Engineer: The target is a core-binding (CB) domain-containing protein from Streptomyces rapamycinicus: MGPGLALSVFVTALSEKWPVLERHERAAEWLQIGLDLGRAPRTIDAYARGLSEFLLACERDGIDPEGANRSHVASFVGELRTQLPLPVR

The starting antibody Fv is: VH: EVKLVESGGGLVQPGGSLKLSCATSGFTFSKAILYWVRQNSEKRLEWVAFINNKGSRIFYADIVKGRFTISRDNAKNTLYLQMSRLKSEDTAMYYCTRIEVRISDEDVQIVGFSDWGQGTLVTVSA VL: DIQMTQTTSSLSASLGDRVTISCRASQDIRNKLNWYQQKPDGTVKLLIFYTSDLYSGVPSRFSGSGSGTDYSLTISNLEQEDIATYFCQQYYGDTWTFGGGTKLEIL

This is the structural model for those sequences.
Amino acid sequence: MGPGLALSVFVTALSEKWPVLERHERAAEWLQIGLDLGRAPRTIDAYARGLSEFLLACERDGIDPEGANRSHVASFVGELRTQLPLPVR
Amino acid sequence: EVKLVESGGGLVQPGGSLKLSCATSGFTFSKAILYWVRQNSEKRLEWVAFINNKGSRIFYADIVKGRFTISRDNAKNTLYLQMSRLKSEDTAMYYCTRIEVRISDEDVQIVGFSDWGQGTLVTVSA
Amino acid sequence: DIQMTQTTSSLSASLGDRVTISCRASQDIRNKLNWYQQKPDGTVKLLIFYTSDLYSGVPSRFSGSGSGTDYSLTISNLEQEDIATYFCQQYYGDTWTFGGGTKLEIL
């Protein structure tokens, strides 16, 4: 069973503004789950921007985001952007 | 006015092939998320295949996987379904549909199958 | 897959009546439930999405309710054009599935 249809629709809708989400289906799923659970900020733009910046940094550095930031990547990306210092590595 | 018009249905022998087309107008096709949905002789509705706006995400119902191919031609505003190795259980009315999604700062809302064509009948019979 | 059950396959009512069509999911679908109308000529329209949100252009005599596994479509003040088959559909699961439909006839 591939990824769910709802996730594919979700990724398609957001990928016009944040194209990296199209390349990171698992991370997009983290974002969808976080929004459904109500734990994330209610501003999709802030969450999607933070996650997209994290994923782009992972691509540039050759880091697998699933290995580096398991199930909490979507919930903490916005917080990482507001914390100092960034980046340390 | 949104329009979706299916064509290409017909009578075919088991093991045969057909290619369905869905000609569209009244919306920006290149941004559309599209589906094929079928209704069998028992009147049950089943999703068949999904294609996103760019054609970069494509999914099939398990019962058609490996036999059907969905594609789109954004220059012609047309969605296709290539059906191969047809079986009697593929007999159905095939509908072209569009998924509506609404995006706000606070939510991504999947509305649903907001636009349907009139359907094209595929009959697979020995 | 999430099974959607409409136990009433056929329903008869009179003009002006209020009818309720039921739909049950095999698991909680978190209100991700739509209703569709299929006219006798085969034309299909979205009526209600997200359990209770009325789609644009749909008469206010249609309404939806429910939660968890149990959902309903209510049609008040039945009119002749309401002769149709009504399908529920969930979009919570990995695959999207429809109920078997409820055919409404007006006496």

Analyst: Every structure and binding outcome here is a computational prediction, not an assay result.

Engineer: Round one makes heavy N52K, S56N, R57Y and D107G, numbering each chain sequentially. Is predicted binding up, down or flat?

Analyst: Down. Neither the start nor this variant has a reliable pose, so contacts cannot explain it. The start remains our reference, the best design so far.

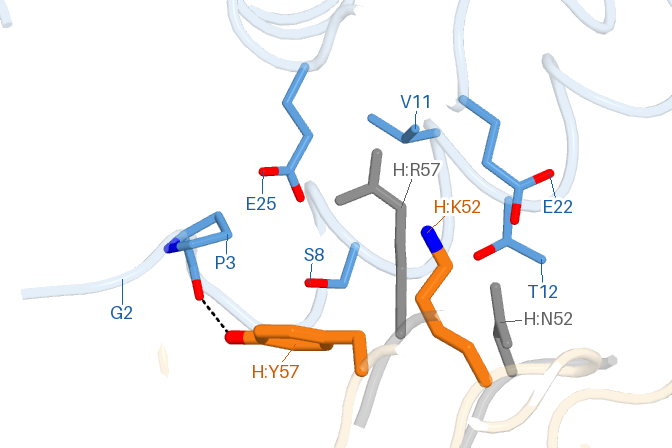
Heavy R57Y and N52K near target Ser8, Thr12 and Glu22, with old side chains gray, new ones orange and target residues blue. Here and below, any dashes link polar atoms that lie close in one sampled model; the description keeps to bonds found in a majority of the models.

Engineer: In which direction do heavy S104L and D107E, in CDR-H3, push predicted binding?

Analyst: Nowhere; it stays put. With an added hydrophobe and a longer acid, the pose remains uncertain.

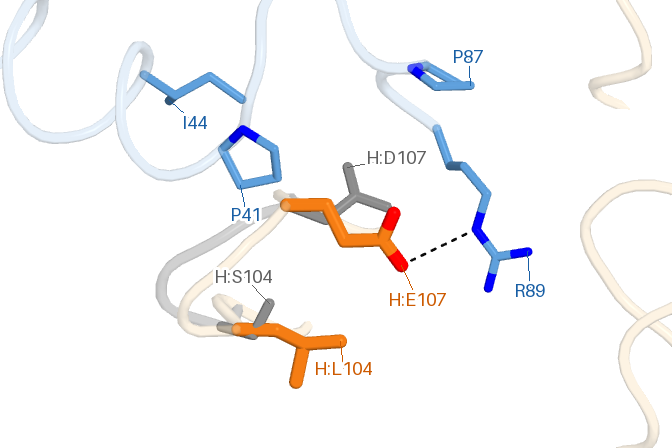
Heavy D107E and S104L with target Pro41 and Ile44.

Engineer: Do heavy I33L, F50P and I103R with light T95H render the antibody less effective at binding?

Analyst: Yes, less effective, by prediction. Proline may disturb its strand, but there is no dependable pose to consult.

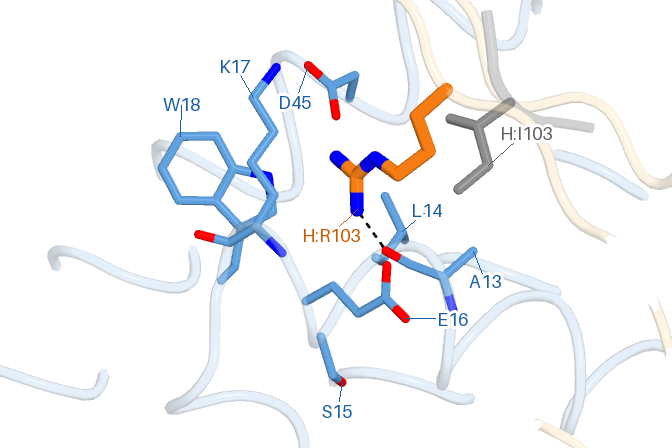
Heavy I103R with target Ala13, Glu16 and Lys17.

Engineer: Up, down or flat: how do heavy S56H and D105V affect modelled binding?

Analyst: Flat. The antibody's placement is still unresolved.

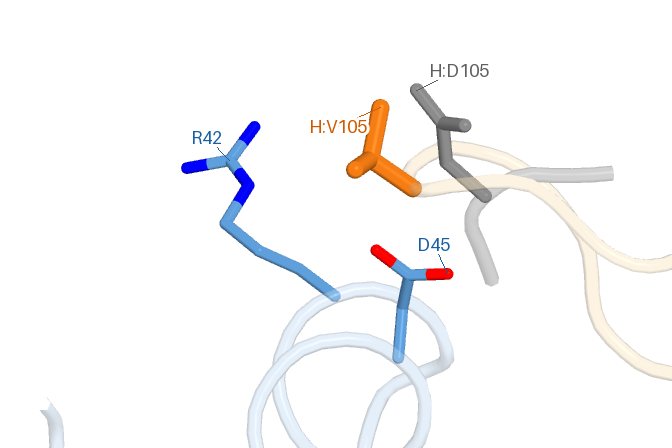
Heavy D105V with target Arg42 and Asp45.

Engineer: Which way do heavy F59W and light T95F push predicted binding?

Analyst: Neither way. The extra aromatic bulk brings no settled pose.

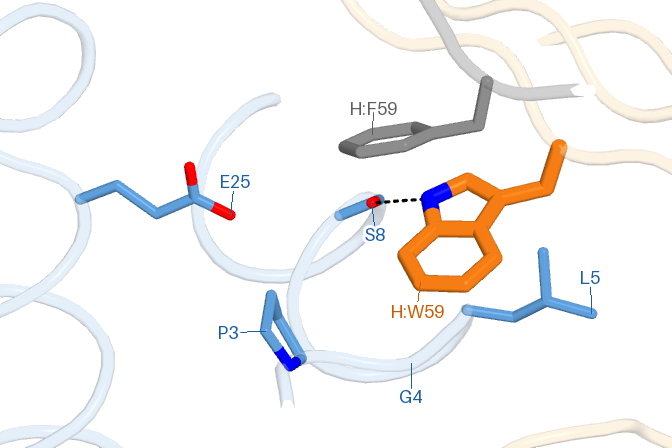
Heavy F59W with target Gly4, Leu5 and Ser8.

Engineer: Do heavy F59Y and V108T, each adding a hydroxyl, weaken predicted binding?

Analyst: Yes, they do, with no trustworthy contacts to say why. The start is still the reference.

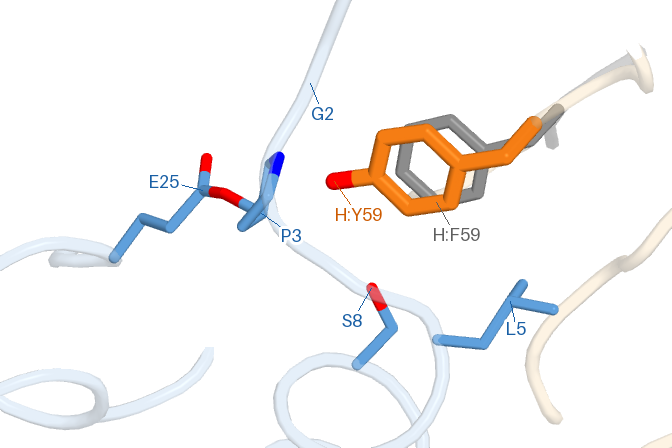
Heavy F59Y with target Pro3, Leu5 and Ser8.

Engineer: Take heavy F59L alone, in CDR-H2. Is computed binding up, down or flat?

Analyst: Up, and this becomes the reference. A defined pose appears, with heavy Leu59 against target Leu5. A smaller, branched hydrophobe may fit that leucine more easily in this background.

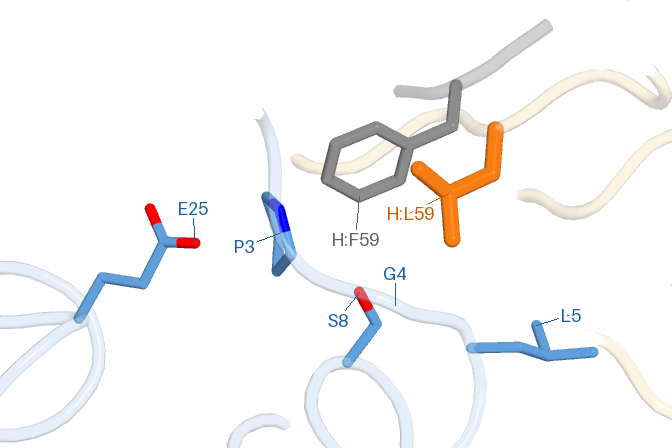
Heavy F59L with target Gly4, Leu5 and Ser8.

Engineer: Next come heavy S56R, R57F, I99Q and D107P. What do the old residues touch, and where does binding go?

Analyst: Heavy Ser56 grazes target Glu22, while heavy Arg57 hydrogen-bonds to that residue's backbone and meets target Ser8 and Val11. Heavy Ile99 rests on target Val9, and heavy Asp107 brushes target Ile44. Predicted binding goes upward, and all four mutations stay.

The new arginine lies against target Glu22, the phenylalanine covers target Ser8, Val11 and Glu25, and the glutamine hardly reaches target Val9. Proline nestles against target Pro41, Ile44 and Asp45, and heavy Asp105 no longer crowds the like-charged target Asp45. A stiffer, less acidic loop may help, though no mutation is isolated.

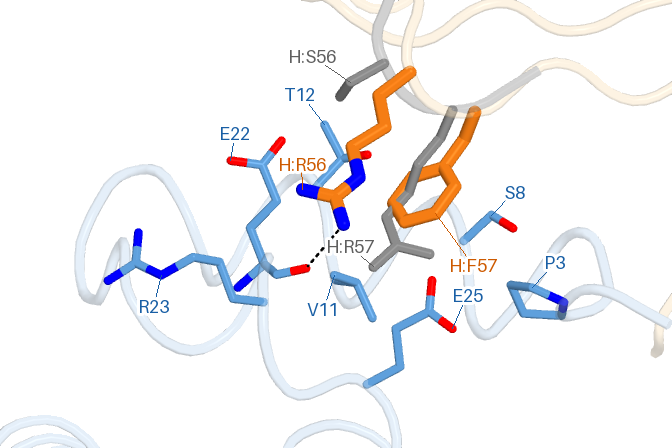
Heavy R57F and S56R with target Ser8, Val11, Glu22 and Glu25.

Engineer: Heavy F57L and D105N replace that phenylalanine and an aspartate skimming target Lys17 and Asp45. Is binding less effective?

Analyst: No; equally effective in the model, so the reference stands. Leucine keeps only target Ser8, while asparagine gains a backbone hydrogen bond with target Lys17. These may offset each other.

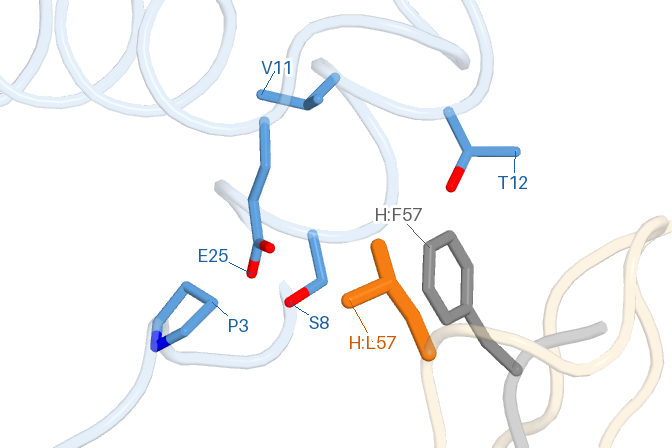
Heavy F57L with target Ser8, Val11 and Glu25.

Engineer: This round pairs heavy I103R with light W96Y. The isoleucine contacts target Glu16 and Lys17, the tryptophan target Leu5, Ala6 and Val9. Up, down or flat?

Analyst: Predicted binding is up, and both carry forward. Arginine meets target Ala13 and salt-bridges target Glu16. Tyrosine keeps target Leu5, which heavy Tyr35 now touches too. Either the charge pairing or the smaller ring could be responsible.

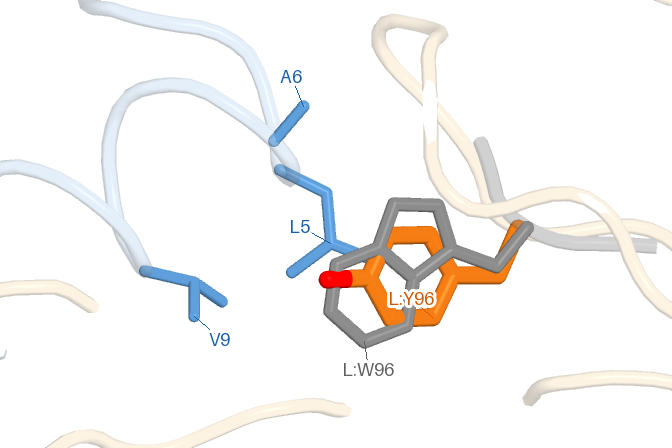
Light W96Y with target Leu5, Ala6 and Val9.

Engineer: Heavy R103I reverts that arginine, alongside light R30S and K32Y. Light Arg30 hydrogen-bonds to the backbone of target Asp36, and light Lys32 salt-bridges that aspartate. In which direction does predicted binding move?

Analyst: Upward, giving a new reference. Light Ser30 makes no lasting contact, but light Tyr32 lies against target Phe10 and Arg39, hydrogen-bonding to the latter's backbone. Heavy Ile103 covers target Ala13, Glu16 and Lys17, and heavy Ile110 gains target Phe10. Together, this packing seems to outweigh the lost salt bridges.

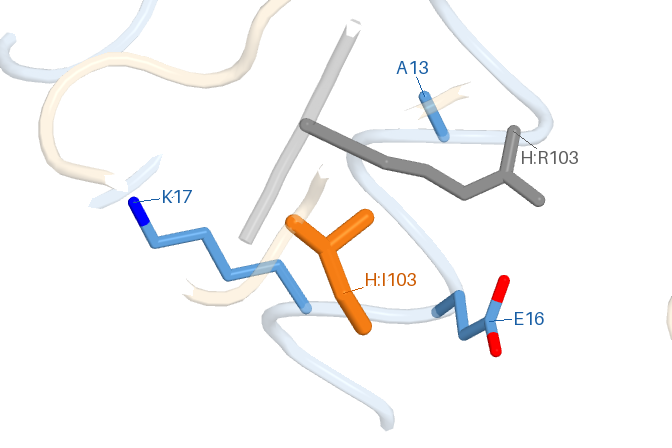
Heavy R103I with target Ala13, Glu16 and Lys17.

Engineer: Now heavy Y35I and light Y92T. Heavy Tyr35 touches target Leu5, and light Tyr92 holds target Arg39 through packing and a backbone hydrogen bond. Is binding less effective?

Analyst: Yes, it is predicted to be far less effective. Isoleucine loses steady contact, threonine only grazes target Ala6, and heavy Asn52 lets go of target Thr12. The shorter side chains probably cannot span the gaps the rings fill.

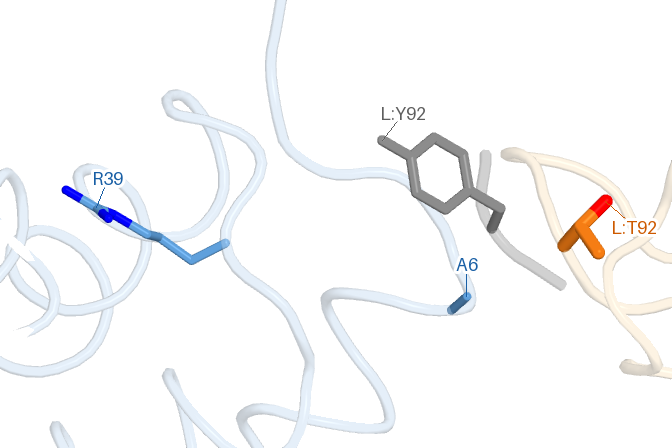
Light Y92T with target Ala6 and Arg39.

Engineer: Light G93L changes a glycine bonded backbone to backbone with target Ala6. Up, down or flat?

Analyst: Sharply down, in the prediction. The hydrogen bond survives and leucine reaches target Leu7, but light Tyr32 loses target Phe10 and Arg39. Bulk here may shift the neighboring loop off the target.

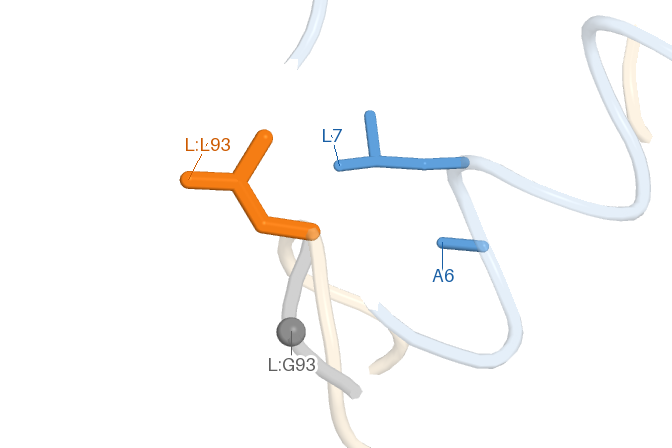
Light G93L with target Ala6 and Leu7.

Engineer: Light Y92E alone replaces the tyrosine on target Arg39. Where does it push expected binding?

Analyst: Downward. Glutamate could in principle pair with that arginine, yet it merely brushes target Ala6. As with threonine, the missing ring is the likely cost.

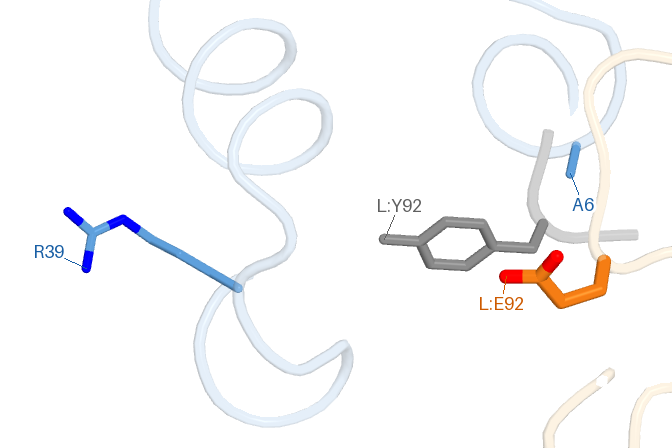
Light Y92E with target Ala6 and Arg39.

Engineer: Consider heavy L59F, S104T and P107D with light Y32S. The leucine touches target Gly4 and Leu5, the serine nothing consistently, the proline target Pro41, Arg42 and Asp45, and the tyrosine target Phe10 and Arg39. Does predicted binding suffer?

Analyst: No; it is about equal, and the reference stays. Phenylalanine adds target Pro3 and Ser8, and threonine makes a backbone hydrogen bond with target Lys17. Aspartate drops target Asp45, and light Ser32 scarcely reaches target Arg39. Gains and losses plausibly cancel.

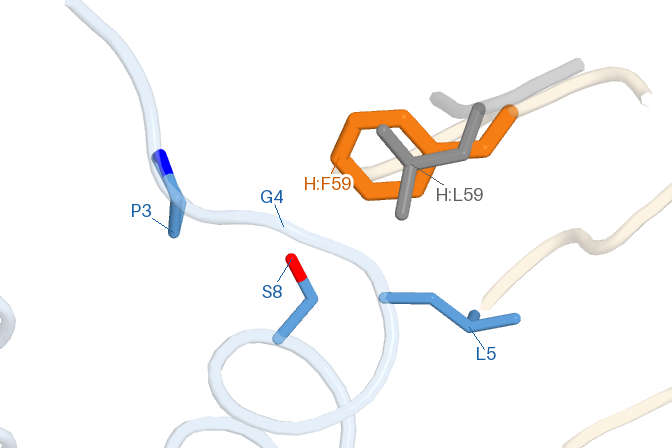
Heavy L59F with target Pro3, Gly4, Leu5 and Ser8.

Engineer: Heavy G55A and V101Y change a glycine without stable contacts and a valine on target Ala13. Up, down or flat?

Analyst: Modelled binding is up, and both join the reference. Alanine stays clear of the target. Tyrosine keeps target Ala13 and extends to target Glu16, with packing and a hydrogen bond. That reach is a plausible cause, though alanine could also steady its loop.

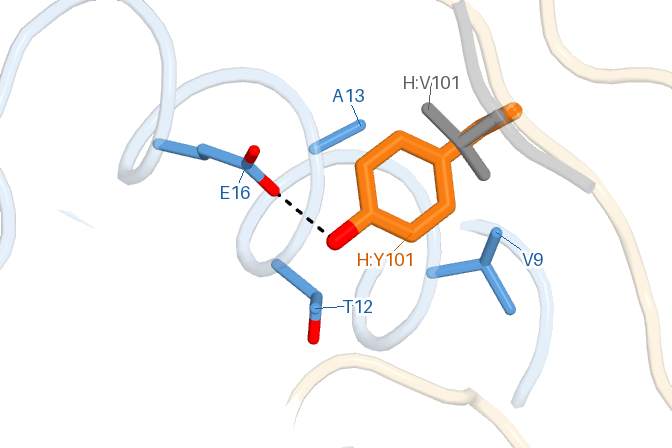
Heavy V101Y with target Ala13 and Glu16.

Engineer: Next are heavy L59Y, Q99L and P107R. The leucine sits on target Gly4 and Leu5, the glutamine grazes target Val9, and the proline meets target Pro41, Arg42 and Asp45. Is binding less effective?

Analyst: Yes, much less, as computed. Tyrosine adds hydrogen bonds to target Ser8 and the backbone of target Pro3, and heavy Leu99 settles on target Val9. But arginine only skims target Lys17 and Asp45, heavy Glu106 loses its salt bridge to target Arg49, and heavy Tyr35 leaves target Leu5. Those losses may dominate, but no single mutation can be blamed.

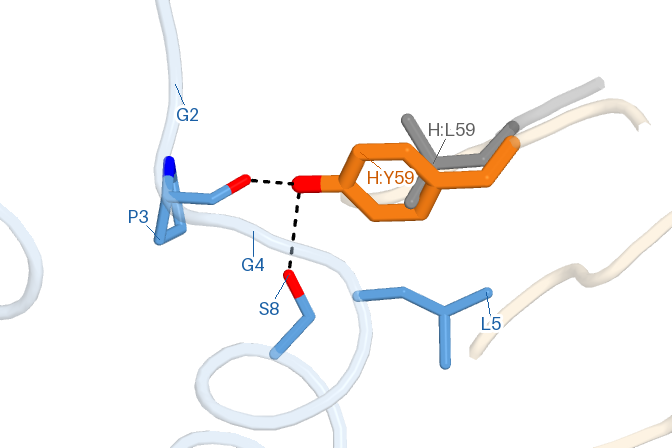
Heavy L59Y with target Pro3, Leu5 and Ser8.

Engineer: Light Y50E and Y96V replace tyrosines on target Pro41 and Leu5, respectively. Which way does predicted binding go?

Analyst: Downward. Valine still touches target Leu5, while glutamate nearly loses target Pro41. An acid probably suits that nonpolar ring poorly, although the smaller valine may contribute.

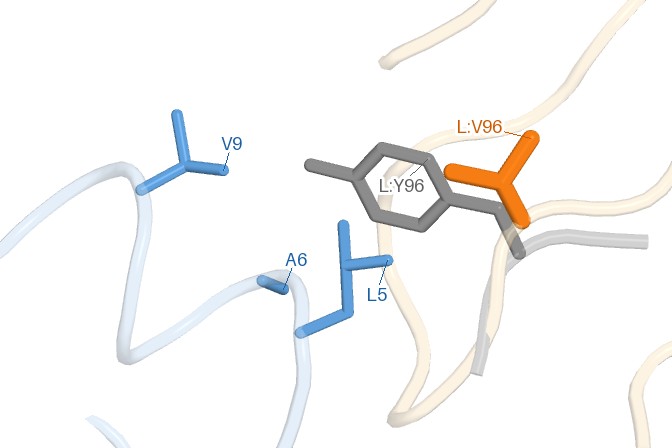
Light Y96V with target Leu5, Ala6 and Val9.

Engineer: Which design is best overall?

Analyst: The reference carrying heavy G55A, S56R, R57F, F59L, I99Q, V101Y and D107P with light R30S, K32Y and W96Y. Its interface is confidently modelled, and it is predicted to bind far better than the start: VH: EVKLVESGGGLVQPGGSLKLSCATSGFTFSKAILYWVRQNSEKRLEWVAFINNKARFILYADIVKGRFTISRDNAKNTLYLQMSRLKSEDTAMYYCTRQEYRISDEPVQIVGFSDWGQGTLVTVSA VL: DIQMTQTTSSLSASLGDRVTISCRASQDISNYLNWYQQKPDGTVKLLIFYTSDLYSGVPSRFSGSGSGTDYSLTISNLEQEDIATYFCQQYYGDTYTFGGGTKLEIL

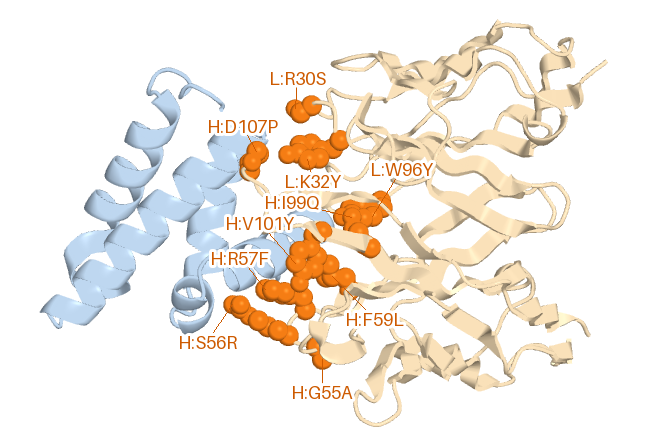
The final complex, with the target pale blue, the binder pale orange and side chains differing from the start as orange spheres.

Engineer: What does this target want from a binder?

Analyst: The predictions favor hydrophobic and aromatic packing, edged with hydrogen bonds. Target Leu5 is surrounded by heavy Tyr35, Trp47, Phe50 and Leu59 and light Tyr96. Along the same helix, heavy Phe57 covers target Ser8 and Val11, heavy Asn52 bonds to target Thr12, and heavy Tyr101 and Ile103 meet target Glu16.

They also favor light Tyr32 and Tyr92 against target Arg39, light Tyr50 and heavy Pro107 against target Pro41, and a small residue, glycine, at light 93. Only heavy 59 and light 92 and 93 are changed alone, so the other preferences are less certain.

They argue against bulk at light 93, trading the tyrosines at light 50 and 92 for acids, and, tentatively, tyrosine at heavy 59 or arginine at heavy 107. A new contact appears to be worth little when established packing is lost elsewhere.